Single Edits to a Minibinder Against a DUF7674 Domain-Containing Protein

The target is the DUF7674 domain-containing protein from Dehalogenimonas etheniformans.

Target sequence: MTYSEVISNFLISFPEFIEKAKLEETWWNPEKGDEPLLGVFFEDVVFPQMLESIKNKQNPELVKRLFEYFEDLIKAPVPFIREELRTSIMEAFGNDKIILRKARDLMGPESIKLSHEAEKSLGRE

Starting binder, a 70-residue minibinder: NEKIRKQREMIAKQERELAELQGQLAAAKAAGSSHTLIMLLAHLVKRTTKRVEVSYRTLDELIEEARAAS

This is the structural model for those sequences.
């Protein structure tokens, strides 16, 4: 499974992010054969919506689906996905202790484990 | 205070990493490196900058805790 396949599968599941993904493609171009960076995609396209939804208590159904999707990705037997999520989404949630606490209330067990790994690797816990 | 000392060491390490990444990004741009490499380096600079910001915030909290305990 390639980085492009992971992104494509995500956009099939969450077509509401297609427009935002197109806007963020200004620094990479699939038509020129560029390999998109998975962590950059999650942090620049997906995470801002999750953060705003947690801060403003908006779109709780979407946020719940996103956390469930990431829980399933972490369970997949594809180690590069787990590492990309640790250094992107999980680290980003940990940048603010209040946000982290709220985000962990929405995480499944494997996501919670990964969040703790991210915080420990950065000396935050 | 051991926690304050460890936090200062963490910040120093992160700032060295940031300076190295900034140099790599500048060199990659000057060399006309691939779009993907420039994007990766720019992302790593942004992430490491944020790590430094959070680490300074943690240091400020540790210093305030130490003052309140004295």
């Amino acid at each position: 499974m390639t980085y492009s396949e992971v992104i494509s599968n995500f956009l099939i599941s969450f077509p509401e992010f297609i427009e935002k993904a197109k806007l963020e493609e200004t620094w990479w171009n699939p038509e020129k054969g560029d390999e998109p960076l998975l962590g950059v995609f999650f942090e620049d396209v997906v995470f801002p919506q999750m953060l705003e939804s947690i801060k403003n208590k908006q779109n709780p159904e979407l946020v719940k689906r996103l956390f469930e999707y990431f829980e399933d990705l972490i369970k997949a037997p594809v180690p590069f996905i787990r590492e990309e999520l640790r250094t992107s989404i999980m680290e980003a949630f940990g940048n603010d202790k209040i946000i982290l606490r709220k985000a962990r209330d929405l995480m499944g067990p494997e996501s919670i484990k990964l969040s703790h790994e991210a915080e420990k690797s950065l000396g935050r816990e | 205070n051991e926690k304050i000392r460890k936090q200062r060491e963490m910040i120093a390490k992160q700032e060295r990493e940031l300076a190295e990444l900034q140099g790599q990004l500048a060199a990659a741009k000057a060399a006309g490196s691939s779009h993907t490499l420039i994007m990766l380096l720019a992302h790593l600079v942004k992430r490491t900058t944020k790590r430094v910001e959070v680490s300074y915030r943690t240091l400020d909290e540790l210093i305030e805790e130490a003052r309140a305990a004295s």

Every structure and every verdict on binding below comes from computation, not from a laboratory measurement.

1. Gain, loss or no change from R47Y? A loss, and a large one by prediction, so the starting design remains the best design so far. R47 sits on the binder's second helix, where it lies against the target's E91. With Y47 the model no longer settles on a trustworthy bound arrangement, so there are no new contacts to read. A likely reason is charge: arginine is positive and suits an acidic neighbor, while tyrosine is neutral.

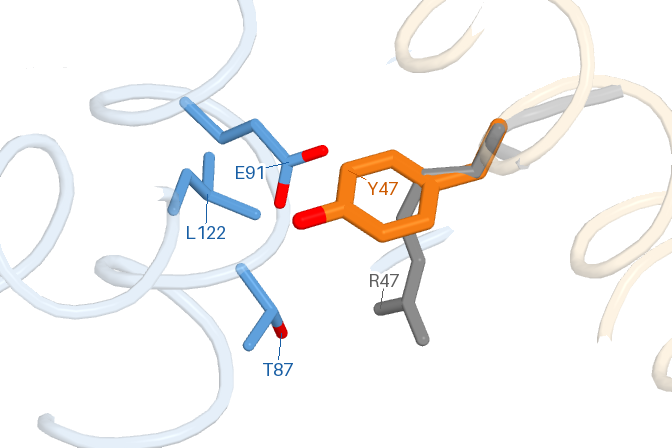
Close-up of R47Y, with the old side chain gray, the new one orange and target residues T87, E91 and L122 blue; the variant is laid onto the earlier design's pose. In every panel, a dashed line is a polar contact in that particular model; a bond that most other predictions lack is treated as absent in the text.

2. Could you give me your verdict on R51H: a help, a hindrance, or neither for binding the target? A hindrance, with binding predicted to be far worse; the edit is dropped. R51, one helical turn after R47, forms a salt bridge with the target's E91 and also rests on its L122. H51 leaves the model without a dependable pose. Histidine is shorter than arginine and often uncharged, so it probably cannot do both jobs.

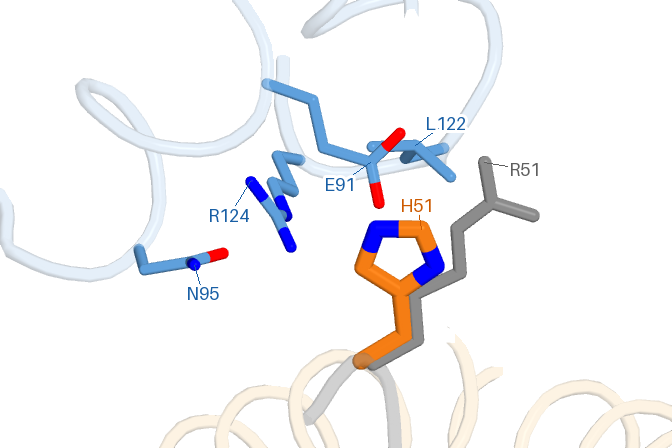
Close-up of R51H, laid onto the earlier design's pose, with target residues E91, N95, L122 and R124.

3. Does R47H hurt the binder's binding? Yes, it is predicted to hurt binding badly, and the starting design still stands. This is the position from step 1, beside the target's E91. Histidine is polar and can sometimes carry a positive charge, yet H47 fares no better than tyrosine did: again the predicted complex is too uncertain to interpret. Both replacements give up arginine's long, reliably charged side chain, which may be what matters here.

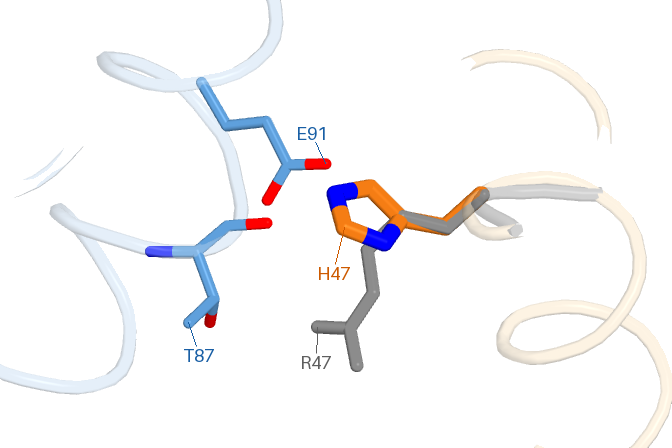
Close-up of R47H, laid onto the earlier design's pose, with target residues T87 and E91.

4. I'm worried V54E might wreck binding. Should I be? Yes, binding is predicted to worsen greatly, and the edit is not kept. V54 lies further along helix 2, against the target's N95 and R124. A glutamate might have been hoped to pair with R124, but the model finds no reliable placement for the variant. Perhaps this spot favors a small, greasy side chain over a charged one.

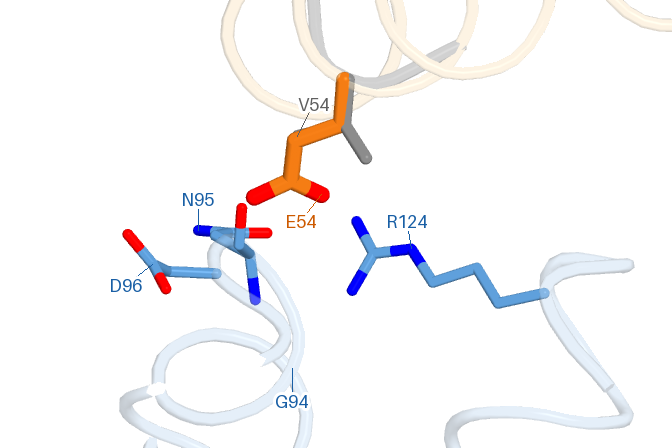
Close-up of V54E, laid onto the earlier design's pose, with target residues G94, N95, D96 and R124.

5. Before I put A19E on the order sheet, tell me: does it hurt binding to the target? No, it is predicted to help, and the design carrying E19 becomes the best design so far. Residue 19 is on helix 1 and has no lasting contact with the target, either as alanine or as glutamate. The one recorded change is elsewhere: the binder's H43 gains an H-bond to the target's E43. The contacts do not really explain how an edit at position 19 brings this about.

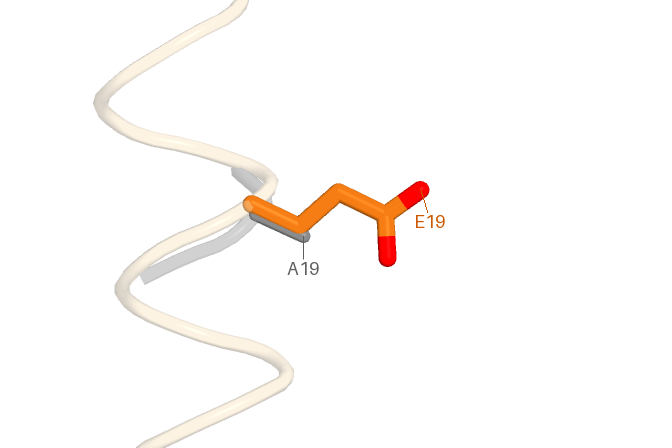
Close-up of A19E, where no target residue is close enough to be drawn.

6. Gain, loss or no change from T36R? A gain, by prediction, and R36 is carried forward alongside E19. T36, near the start of helix 2, has an H-bond to the target's D34 and touches L37. R36 still reaches both residues, though through packing alone at D34, and adds contact with E35, including an H-bond to that residue's backbone. A longer, positive side chain plausibly suits this acidic stretch of the target better than a short, neutral one.

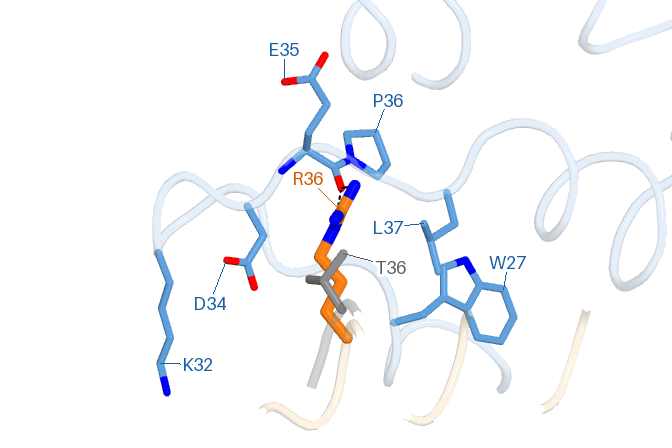
Close-up of T36R, with target residues W27, K32, D34, E35, P36 and L37.

7. Could you give me your verdict on K46R: a help, a hindrance, or neither for binding the target? Neither, really: predicted binding is about the same, so K46 stays. On helix 2, K46 makes a salt bridge with the target's D44, and R46 makes the same one. Both side chains are long and positive, so the swap probably preserves the feature that counts.

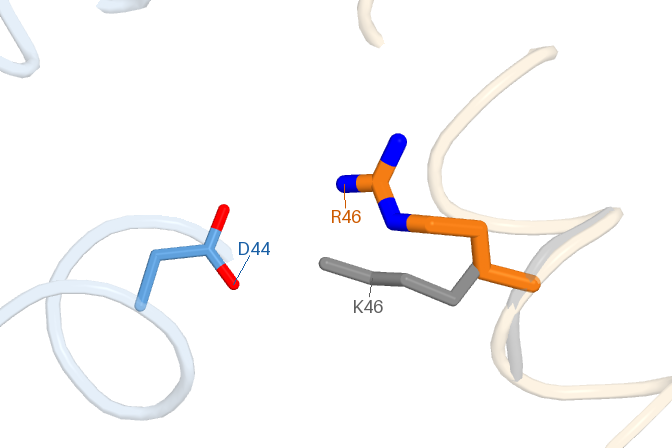
Close-up of K46R, with target residue D44.

8. Does R36Q hurt the binder's binding? Yes, the prediction is that it does, and R36 is retained. Q36 keeps the H-bond to the backbone of the target's E35 and still touches D34 and L37, but it no longer packs on E35. Elsewhere, R47 gains an H-bond to the backbone of T87, which does not rescue the result. Glutamine is polar but uncharged, so the missing positive charge near D34 and E35 is a reasonable suspect.

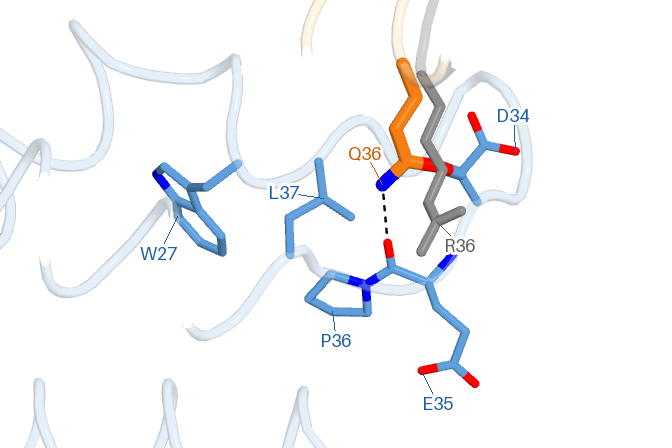
Close-up of R36Q, with target residues W27, D34, E35, P36 and L37.

9. I'm worried M39R might wreck binding. Should I be? No, it is predicted to improve it, and R39 joins E19 and R36 in the best design so far. M39, in the first half of helix 2, lies on the target's W27. R39 keeps that contact, adds L37, and forms salt bridges with E24 and D44. Around it, the binder's H35 and R36 now also touch W27, and R47 gains an H-bond to the backbone of T87. The new charge pairing is a likely contributor, since methionine can offer none.

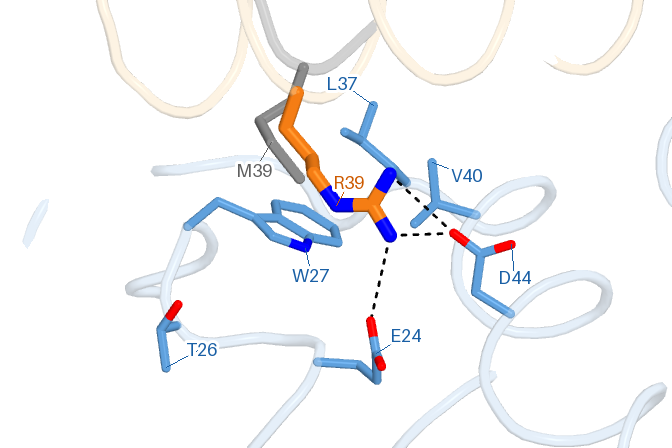
Close-up of M39R, with target residues E24, T26, W27, L37, V40 and D44.

10. Before I put R39I on the order sheet, tell me: does it hurt binding to the target? Yes, predicted binding suffers, and R39 stays. I39 still packs on W27 and L37 but loses both salt bridges. K46 picks up the pairing with D44, leaving E24 without its partner. H35 and R36 also lose their contact with W27, and R47 loses an H-bond to T87. Greasy contact alone seems not to make up for the lost charge.

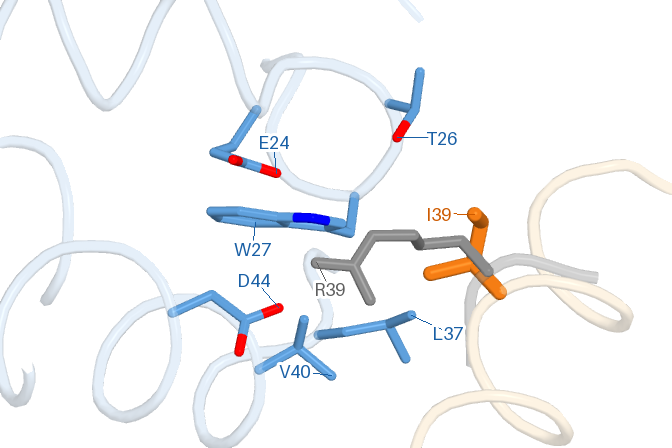
Close-up of R39I, with target residues E24, T26, W27, L37, V40 and D44.

11. Gain, loss or no change from R51F? A large loss, according to the prediction, so R51 is left in place. The arginine's salt bridge with the target's E91 and its contact with L122 were both at stake. Phenylalanine could in principle suit the greasy L122, but it has no charge to offer E91, and the model cannot place the variant with confidence. As with histidine in step 2, an aromatic ring appears to be a poor stand-in for arginine here.

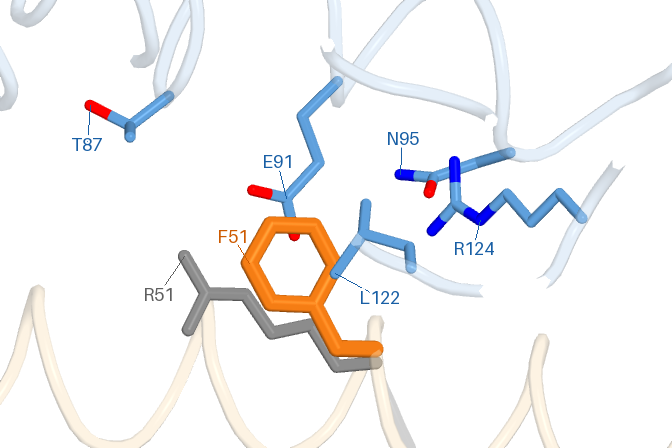
Close-up of R51F, laid onto the earlier design's pose, with target residues T87, E91, N95, L122 and R124.

12. Could you give me your verdict on Q7F: a help, a hindrance, or neither for binding the target? Neither, by prediction: binding is about the same, and Q7 is kept. Q7 is on helix 1, at the edge of the interface, with only glancing contact with the target's L122 and G123. F7 rests more firmly on G123. Since glycine has no side chain to grip, the extra contact may be worth little.

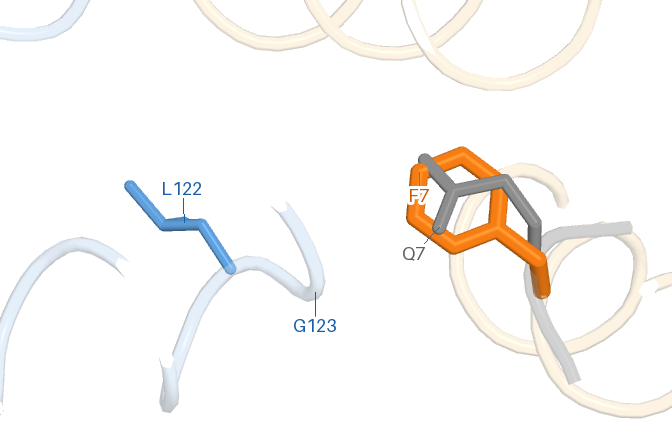
Close-up of Q7F, with target residues L122 and G123.

13. Does L40D hurt the binder's binding? Yes, severely, if the prediction holds, and the edit is rejected. L40 is on helix 2 and packs against the target's L37, one greasy side chain on another. With D40 the model gives no pose worth trusting. Aspartate is small and negatively charged, a poor match for a leucine, and this target surface already carries many acidic residues.

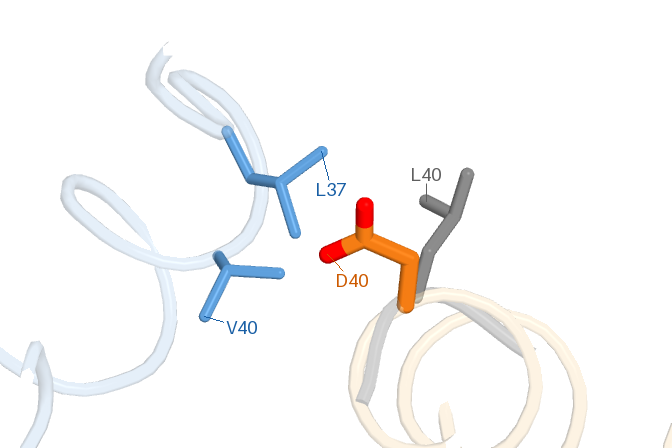
Close-up of L40D, laid onto the earlier design's pose, with target residues L37 and V40.

14. I'm worried R51K might wreck binding. Should I be? Somewhat: binding is predicted to worsen, though less drastically than with histidine or phenylalanine, and R51 remains. K51 keeps the salt bridge with the target's E91 and the contact with L122, but it no longer packs along E91. Nearby, R47 loses an H-bond to T87. Positive charge alone is apparently not enough here; arginine's larger end group may also matter.

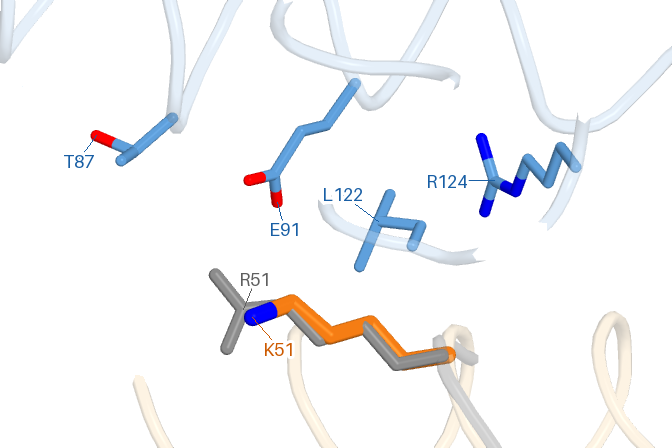
Close-up of R51K, with target residues T87, E91, L122 and R124.

15. Before I put H43Q on the order sheet, tell me: does it hurt binding to the target? Yes, it is predicted to do great harm, so H43 stays. The binder's H43, midway along the contacting stretch of helix 2, packs on the target's V40 and E43 and has an H-bond to E43. Glutamine is also polar and able to form H-bonds, yet the variant yields no reliable pose. The loss of histidine's flat ring is one possible cause.

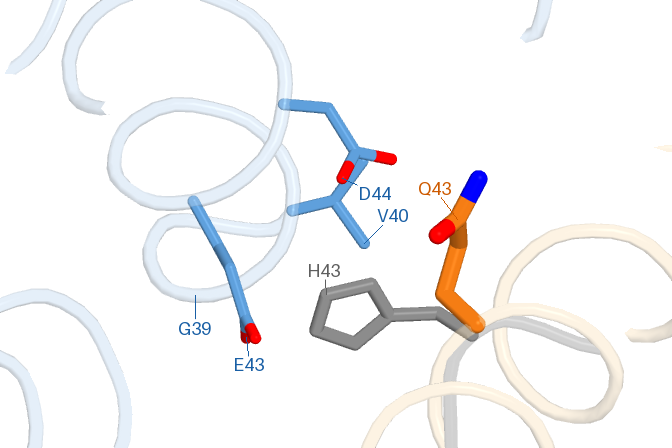
Close-up of H43Q, laid onto the earlier design's pose, with target residues G39, V40, E43 and D44.

16. Gain, loss or no change from R51Q? A loss, by prediction, and R51 is kept once more. Q51 still touches the target's E91 and L122, but an H-bond to E91 replaces the salt bridge. R36 gains contact with D34, while R47 loses an H-bond to T87. Glutamine keeps much of the contact but not the charge, whereas lysine in step 14 kept the charge and some of the contact. Arginine offers both.

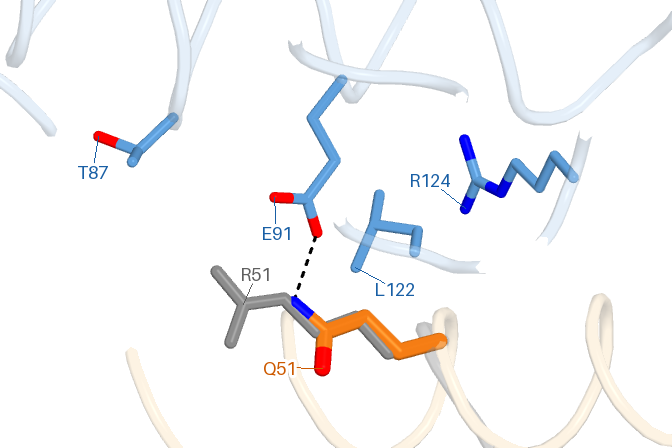
Close-up of R51Q, with target residues T87, E91, L122 and R124.

17. Could you give me your verdict on R47N: a help, a hindrance, or neither for binding the target? A hindrance, with much worse binding predicted, so the edit is not adopted. In the best design so far, R47 forms a salt bridge with the target's E43, H-bonds to T87, and packs on T87 and E91. N47 keeps only an H-bond to E43. K46 gains a salt bridge with D44, but H35 and R36 lose W27. Asparagine is short and uncharged, so it probably can't cover the same ground.

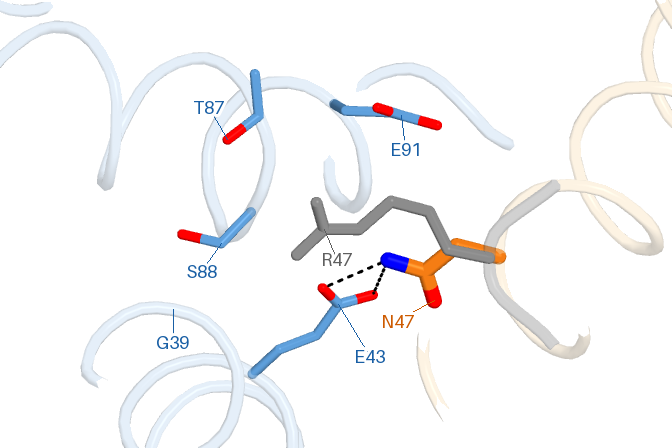
Close-up of R47N, with target residues G39, E43, T87, S88 and E91.

The overall best is therefore the starting design with A19E, T36R and M39R, and it is predicted to bind far better than the start.

Final design: NEKIRKQREMIAKQERELEELQGQLAAAKAAGSSHRLIRLLAHLVKRTTKRVEVSYRTLDELIEEARAAS

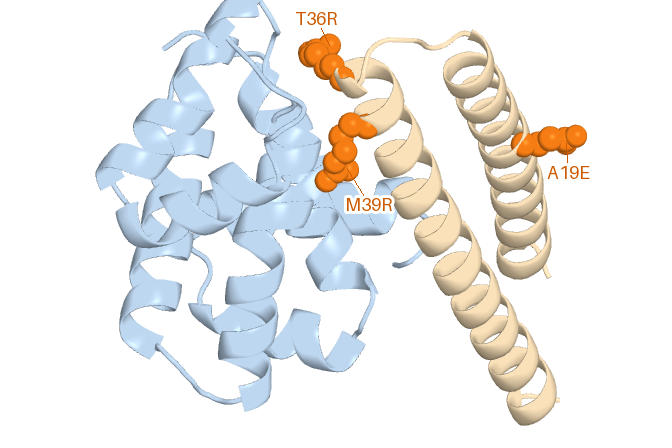
The whole final complex, with the target pale blue, the binder pale orange, and the side chains that differ from the start shown as orange spheres.

What does this target want from a binder? The predictions favor a helix that lays positive side chains along an acidic surface, with a few greasy contacts between them. Positions 47 and 51 look most demanding of arginine. At 47, tyrosine, histidine and asparagine all fail badly; at 51, lysine and glutamine cost less than histidine or phenylalanine, but nothing tried matches arginine. Position 39 also favors arginine, which can pair with E24 and D44 while lying on W27. Position 36 favors arginine over both threonine and glutamine, near D34 and E35. At 46, lysine and arginine serve equally well opposite D44.

Greasy side chains appear to belong at 40, against L37, and at 54, beside N95 and R124; the acidic residue tried at each is predicted to be very damaging. Histidine is favored at 43, though only glutamine was tested against it. Position 7 seems tolerant. Glutamate at 19 is predicted to help for reasons the contacts leave open, so it is weak ground for a general rule. The things to avoid, then, are acidic side chains at 40 and 54, and the loss of arginine at 36, 39, 47 or 51.